# A Nanobody on a Peptidyl-prolyl Isomerase: Reading the Interface

## The starting design and how it sits

The target is a peptidyl-prolyl cis-trans isomerase from Thermoactinomycetaceae, a member of an enzyme class that interconverts the cis and trans forms of peptide bonds preceding proline. The binder is a nanobody, a single antibody domain that usually recognises its target through three loops, CDR1 to CDR3. Both chains are numbered sequentially from their first residue, so the nanobody's numbers follow no antibody scheme.

Target sequence: MEAIILITGKVNHTVTLDPTLWIFDERRFEMKEYFPDIDGLGMEFAPFLAHAEPQVDADHVVLHQQDGTQIPLSLKAAQQAILQFAEQGKPIGSDGPALFYLNDGSHRNQPIGSIRKVEVK

Starting nanobody: DVQLVESGGGLVQAGGSLGLSCAASGTTIRDALMGWYRQAPGKQREMVATSAGDGDIIYADSAKGRFTISRDNAKNTVYLQMNSLKPEDTAVYYCNYKDVRSRYDSADYWGQGTQVTVSS

Computed backbone of the complex, before any changes:
Amino acid sequence: MEAIILITGKVNHTVTLDPTLWIFDERRFEMKEYFPDIDGLGMEFAPFLAHAEPQVDADHVVLHQQDGTQIPLSLKAAQQAILQFAEQGKPIGSDGPALFYLNDGSHRNQPIGSIRKVEVK
Amino acid sequence: DVQLVESGGGLVQAGGSLGLSCAASGTTIRDALMGWYRQAPGKQREMVATSAGDGDIIYADSAKGRFTISRDNAKNTVYLQMNSLKPEDTAVYYCNYKDVRSRYDSADYWGQGTQVTVSS
Repeated sequence: MEAIILITGKVNHTVTLDPTLWIFDERRFEMKEYFPDIDGLGMEFAPFLAHAEPQVDADHVVLHQQDGTQIPLSLKAAQQAILQFAEQGKPIGSDGPALFYLNDGSHRNQPIGSIRKVEVK
Repeated sequence: DVQLVESGGGLVQAGGSLGLSCAASGTTIRDALMGWYRQAPGKQREMVATSAGDGDIIYADSAKGRFTISRDNAKNTVYLQMNSLKPEDTAVYYCNYKDVRSRYDSADYWGQGTQVTVSS
């Protein structure tokens, strides 16, 4: 079951994200607040990253996808990211459990799916 | 079909410099996450530097202060300038293209590699 995402690496605490619990999280929001054309529910990534407590020498993150693909992102990009966990009233399908949206103005509606781990480096 | 062709590798003495190029065809690099990676014999491939379409650049600790990644979107080419080379930099250097704009399509392309050998 690929229902979780790990935050690990140069952190003080490994954090497990379970997007199936986010429907009960008061911090959830409508995706339309950030992306007007996207219907669904989301969470900001920054609070989860902060909970892991990146070490002082942390420089960037690497997103690890299910197929082994690794995507480096700056800490700034990661801290601005939005995670969509529901679409059309349902959990994210086979490319879930969450969709990672970069909020940088250049790729706003092009999410990255199938993430299993965010490694702080 | 996407193709990445690296050039510029060779033999150089420690302390020297090399410039690598990676010419892309079959796609534009404008919005892609472009990268240089390297693999020494018996070691895992490691990231050296990446350049995102939005201008975001990341360097490995081993490259900071010595290597510079740059891109020329008009020539569809990405570069790696390597200065103050050390024998530890000896590796095959690979160009990488990732299309991070697609939810369903994991576009991840690699060049054939170019050998860099730094003699002591």

The structures are computed, and every effect on binding is read from a structure prediction model's scoring of the interface; nothing here is measured.

In the starting model, two loops do most of the work. From CDR2, binder I58 lies against target H60, P72 and L73, T50 also touches P72, and D56 hydrogen-bonds to S74. Just beyond this loop, framework residue K64 forms a salt bridge with target D59. From CDR3, binder K98 and V100 meet the strand around target I71, while R103 reaches two acidic residues, E87 and D95, and also lies against L99 and P111. One feature looks awkward: binder D54 sits near target D104, and both are negatively charged.

Each trial below changes the best design so far, called the incumbent. Before reading an outcome, it is worth predicting it from the chemistry.

## Around the rim: CDR2, CDR3 and CDR1

Trial 1 makes the mutation Y59F in CDR2. The modelled interface improves, and F59 enters the incumbent. The change removes a hydroxyl group and keeps the aromatic ring. Position 59 only grazes target D59 before and after, so its own contacts do not explain the gain. Elsewhere, binder D31 now meets target R108, while binder Y104 loses its packing against D95.

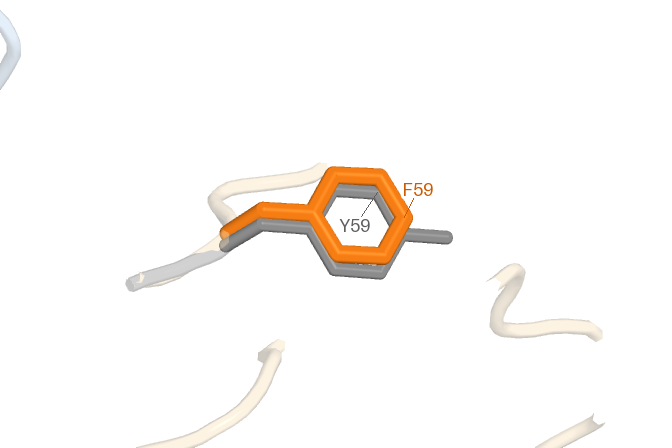
The Y59F mutation in close-up, with the old side chain in gray and the new one in orange; no target residue is close enough to be drawn. These views use one predicted model apiece and draw its polar contacts as dashes; the description keeps to bonds found in a majority of the models.

Trial 2 turns to CDR3 with Y104W, and the modelled interface deteriorates; the incumbent stays. Tyrosine had only a slight contact with target D95, whereas the larger tryptophan rests firmly against it. More contact thus accompanies a poorer prediction, and the listed contacts do not say why.

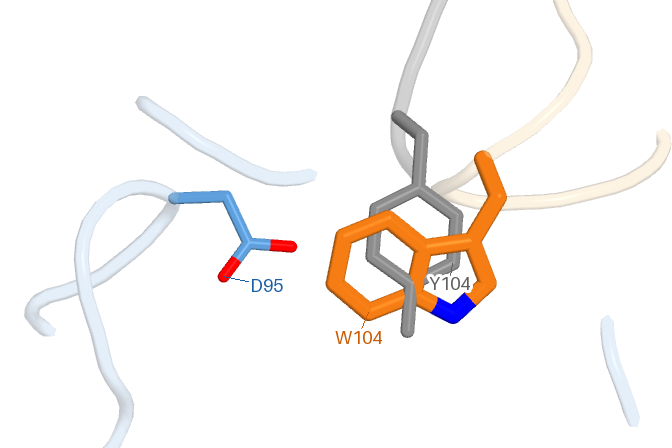
The Y104W mutation beside target D95.

Trial 3 makes the mutation D31E in CDR1. This leaves the modelled interface about level, and the incumbent is retained. Aspartate and glutamate are both acidic, and each forms a salt bridge with target R108 while packing against it. The likely reason for the small effect is that the charge is preserved and the longer chain still reaches its partner.

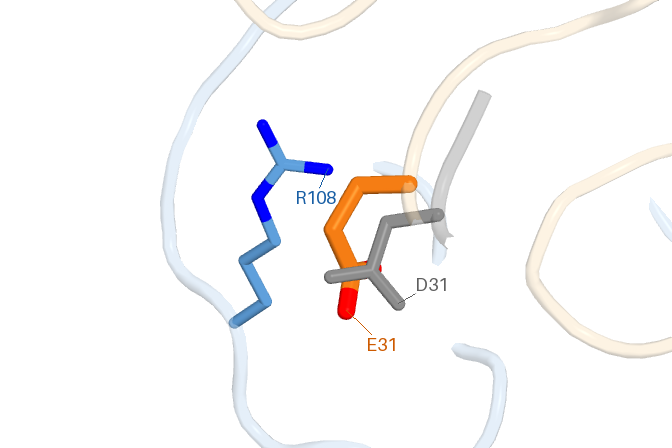
The D31E mutation beside target R108.

## The P72 patch and the middle of CDR3

Trial 4 places a lysine in CDR2 with I58K, and the modelled interface deteriorates sharply. The incumbent keeps I58, which packs on target H60, P72, L73 and S74. The lysine variant has no reliably predicted pose, so its contacts cannot be compared. A plausible reading is that a charged side chain is poorly suited to a patch where isoleucine finds largely nonpolar surroundings.

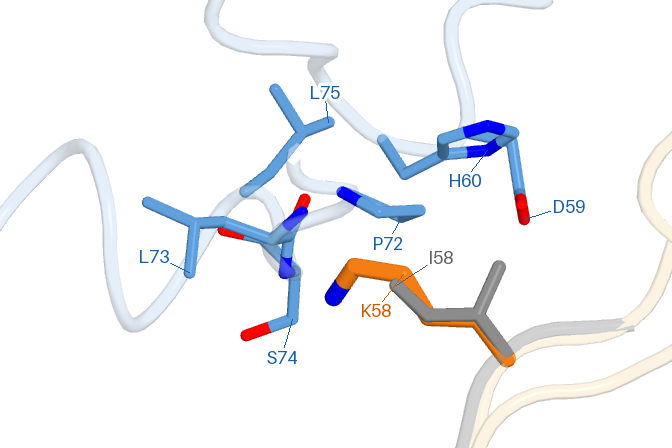
The I58K mutation, with the variant laid onto the earlier pose, near target H60, P72, L73 and S74.

Trial 5 tests V100N in CDR3, and here too the modelled interface deteriorates, so V100 remains. Valine packs on target I71; asparagine only brushes I71, R108 and Q110. The polar amide is probably a weaker match for the isoleucine. Binder D31 and R101 also lose contacts, including R101's salt bridge with target D104, so the damage may not be confined to position 100.

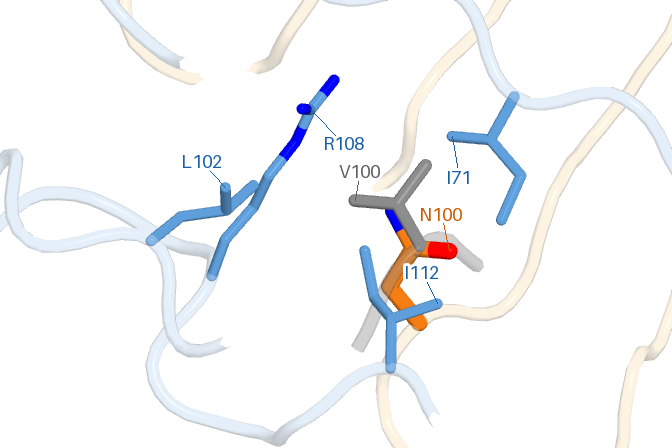
The V100N mutation near target I71, L102, R108 and I112.

Trial 6 replaces the neighbouring arginine through R101K. The modelled interface deteriorates, and the incumbent is unchanged. R101 has a salt bridge with target D104, packs on L102 and R108, and hydrogen-bonds to the backbone of R108, despite the like charge of that residue. K101 instead lies against H107 and Q110, without the salt bridge. Lysine keeps the positive charge, so charge alone does not appear to be sufficient here.

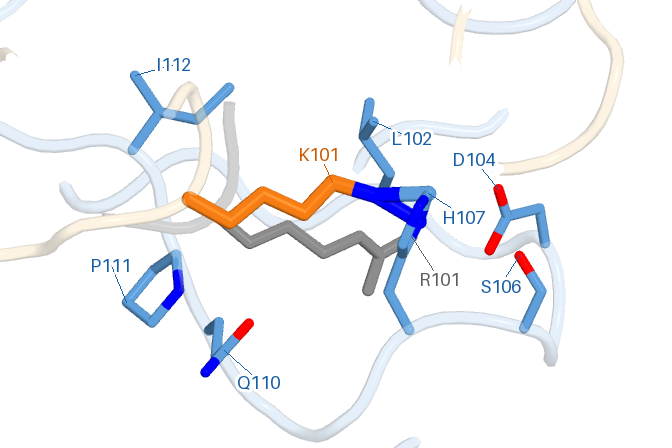
The R101K mutation near target L102, D104, H107 and Q110.

## CDR2 and CDR3 changed together

Trial 7 combines D56S + Y104N, and the modelled interface deteriorates sharply; neither mutation is kept. D56 gives up its hydrogen bond to target S74, and the serine packs on P72 instead. N104 has no lasting contact with the target. The whole pose shifts, and binder I58 trades H60 and L73 for V62 and Q70. Because the mutations come together, this trial cannot assign the loss to either one.

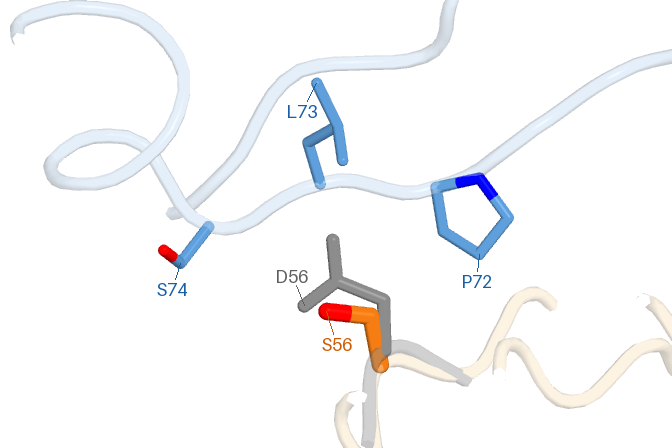
The D56S mutation near target P72, L73 and S74, with the old binder laid onto the new pose.

Trial 8 pairs I58Y + K98F, adding an aromatic side chain to each loop. The modelled interface deteriorates sharply, and the incumbent stands. Y58 does hydrogen-bond to target H60 and packs on V62, Q70 and P72, while F98 moves to S74, but the nanobody now adopts a different pose. The new contacts evidently do not compensate in the prediction, though which mutation matters more is unresolved.

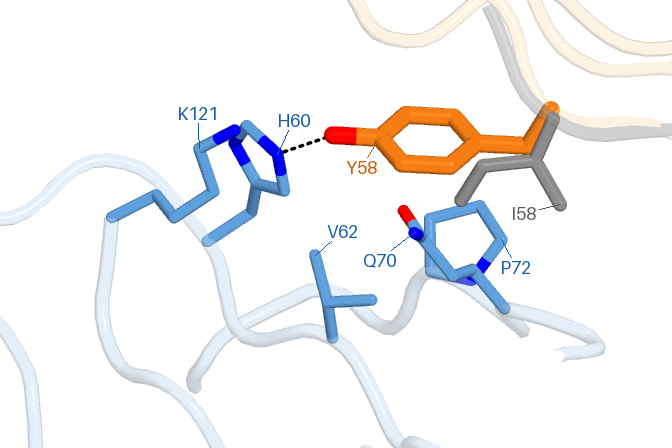
The I58Y mutation near target H60, V62, Q70 and P72, with the old binder laid onto the new pose.

## The far side of CDR3 and the P72 patch again

Trial 9 makes the mutation S106T in CDR3. The modelled interface improves, and T106 joins F59 in the incumbent. S106 had no steady contact with the target; T106 hydrogen-bonds to target Q65. Serine and threonine both carry a hydroxyl, so the extra methyl group may help settle the side chain where that bond can form. Binder Y104 also regains its packing on D95, while R101 loses its packing on L102.

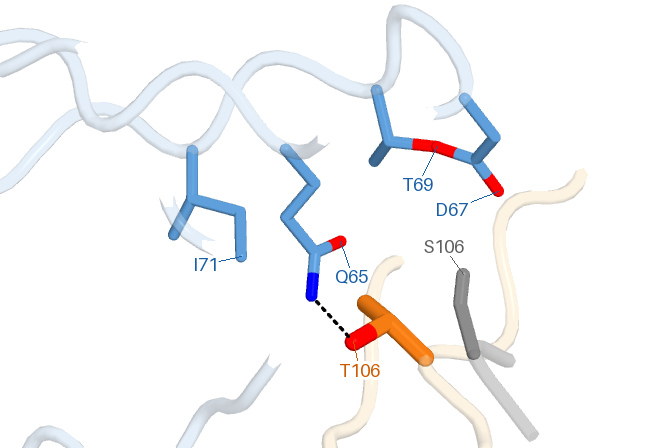
The S106T mutation near target Q65, D67, T69 and I71.

Trial 10 returns to CDR2 with I58K, now in the new incumbent. Once more the modelled interface deteriorates sharply, and I58 stays. The isoleucine contacts H60, P72 and L73 on the target, while the lysine variant again lacks a dependable pose. The same mutation fares badly in two backgrounds, consistent with an aversion to charge at this position.

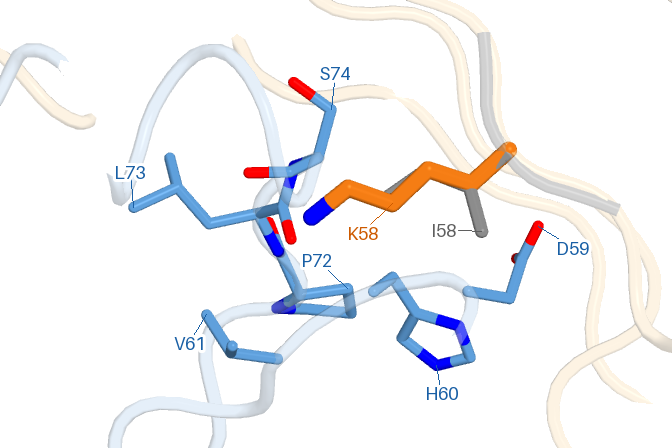
The I58K mutation, with the variant laid onto the earlier pose, near target H60, P72, L73 and S74.

## The acidic pair and S74

Trial 11 makes R103K in CDR3, and the modelled interface deteriorates sharply; R103 is retained. The arginine bridges target E87 and D95 and packs on L99 and P111. Lysine keeps the E87 salt bridge and the P111 contact but loses D95 and L99. Its single amine is probably less able than arginine's broader charged group to serve both acids.

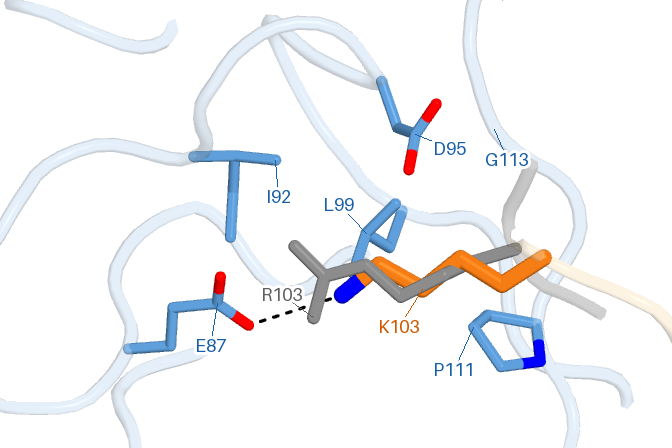
The R103K mutation near target E87, D95, L99 and P111.

Trial 12 tests D56S alone. The modelled interface deteriorates sharply, so D56 remains. S56 packs on target P72 and L73 and hydrogen-bonds to the backbone of S74, yet the pose shifts: binder T50 leaves P72 and I58 leaves H60. Binder D54 also moves away from target D104, but that relief does not rescue the prediction. Serine is shorter and uncharged, which may be why it does not hold the loop as aspartate does. This single mutation shows that the change at position 56 is harmful without any change at Y104.

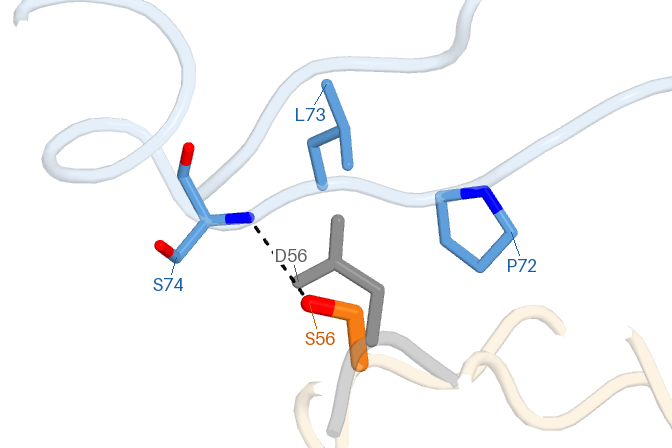
The D56S mutation near target P72, L73 and S74, with the old binder laid onto the new pose.

Trial 13 joins S102D + R103E in CDR3. The modelled interface deteriorates sharply, and the incumbent is kept. S102 had only light contact with target Q110 and P111, whereas R103 held the salt bridges to E87 and D95. The variant has no trustworthy pose. Placing negative charge near two target acids is a likely problem, but the pair does not separate the two effects.

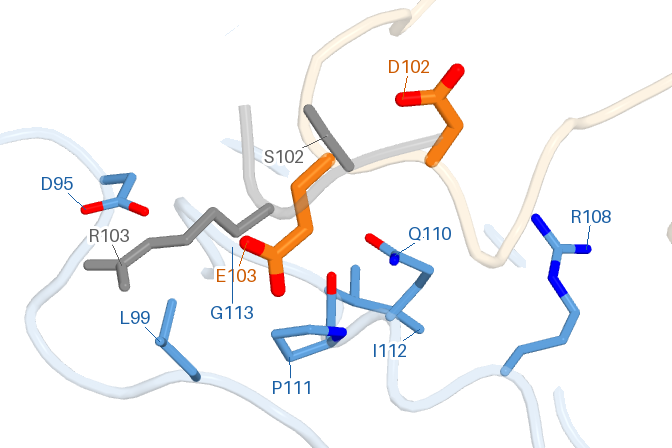
The S102D and R103E mutations, with the variant laid onto the earlier pose, near target D95, L99, Q110 and P111.

Trial 14 tests R103E by itself, and the modelled interface again deteriorates sharply; R103 stays. As before, no pose is predicted with confidence. Reversing the charge opposite E87 and D95 would replace attraction with repulsion, and this mutation alone is enough to spoil the prediction.

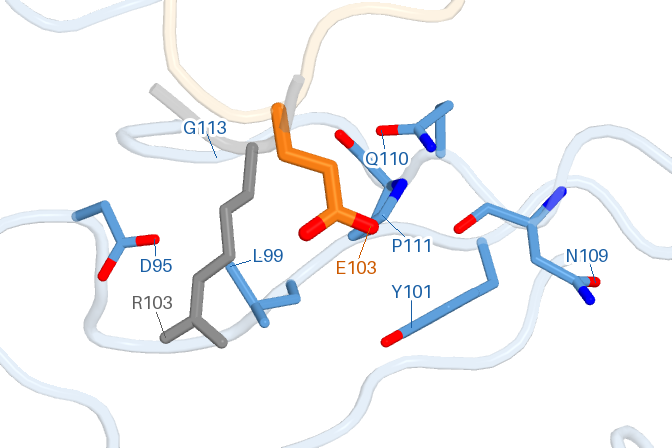
The R103E mutation, with the variant laid onto the earlier pose, near target D95, L99 and P111.

## Position 100 and the edges of both loops

Trial 15 makes V100L in CDR3. The modelled interface is essentially unchanged, and valine remains in the incumbent. V100 packs on target Q110 and I112; L100 packs on I71 and I112. Both side chains are nonpolar, which probably explains why the exchange is tolerated.

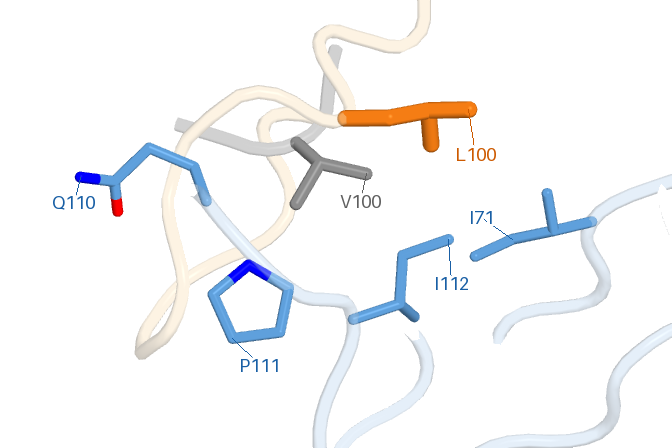
The V100L mutation near target I71, Q110, P111 and I112.

Trial 16 combines F59L + V100I. The modelled interface improves, and both mutations are carried forward. L59 still only grazes target D59. I100 packs on I71, L102 and I112, a wider nonpolar contact than valine had. That broader contact may contribute, but no trial separates the two mutations, so neither can claim the gain.

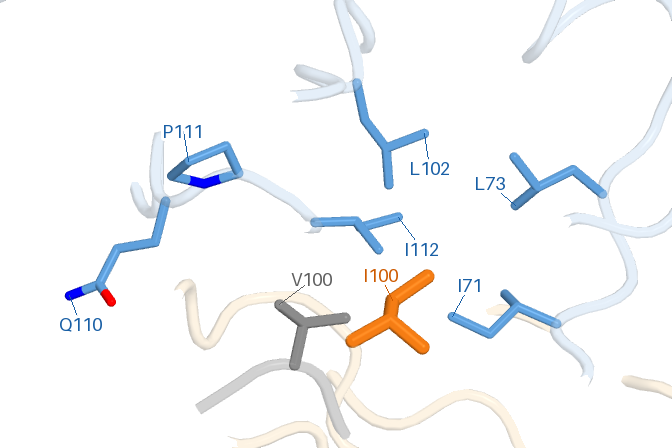
The V100I mutation near target I71, L102, Q110 and I112.

Trial 17 pairs I58Y + D108S, and the modelled interface deteriorates sharply; the incumbent holds. I58 packs on target H60, P72, L73 and S74, while D108 only skims T69. The variant yields no reliable pose. The larger, more polar tyrosine may fit the I58 site badly, but the second mutation leaves that unproven.

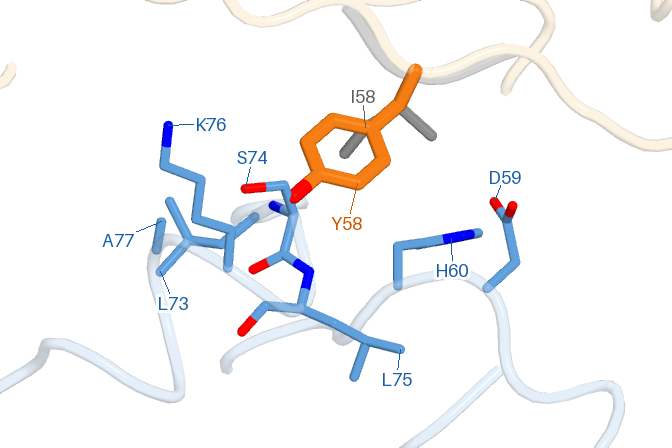
The I58Y mutation, with the variant laid onto the earlier pose, near target H60, L73, S74 and A77.

The best design overall is therefore the incumbent from trial 16, which carries Y59L + V100I + S106T relative to the start. Its modelled interface is far better than the starting one, and its pose is predicted with confidence.

Final nanobody: DVQLVESGGGLVQAGGSLGLSCAASGTTIRDALMGWYRQAPGKQREMVATSAGDGDIILADSAKGRFTISRDNAKNTVYLQMNSLKPEDTAVYYCNYKDIRSRYDTADYWGQGTQVTVSS

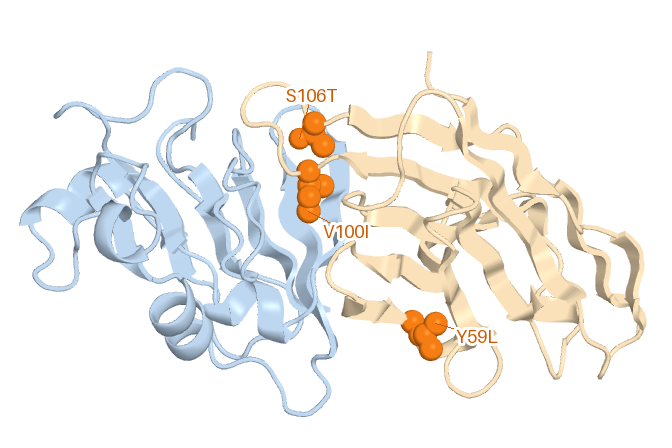
The whole final complex, with the target in pale blue, the binder in pale orange and the side chains that differ from the start as orange spheres.

## What this target wants from a binder

The predictions favor a nonpolar, isoleucine-sized side chain at binder position 58, against target H60, P72 and L73. Lysine fails there twice; tyrosine fails only in company with other mutations, so the case against it is weaker. Beside it, position 56 favors aspartate, placed to hydrogen-bond with target S74. Serine can still contact S74, but the pose moves.

In CDR3, position 103 calls for arginine, facing target E87 and D95. Lysine is a poor substitute, and glutamate should be avoided. Position 101 also favors arginine over lysine, near target D104 and R108. Position 100 favors nonpolar side chains near I71 and I112: leucine matches valine, isoleucine appears in the best design, and asparagine does worse. At position 106, threonine is preferred to serine and gains a hydrogen bond to Q65.

The rim is less clear. An acid at position 31 suits R108 in either length, and tryptophan at position 104 is disfavored. Position 59 accepts phenylalanine and, alongside V100I, leucine, though its contacts explain little. Binder T50, D54 and K64 are never varied, so their importance, including the awkward closeness of D54 to target D104, remains an open question.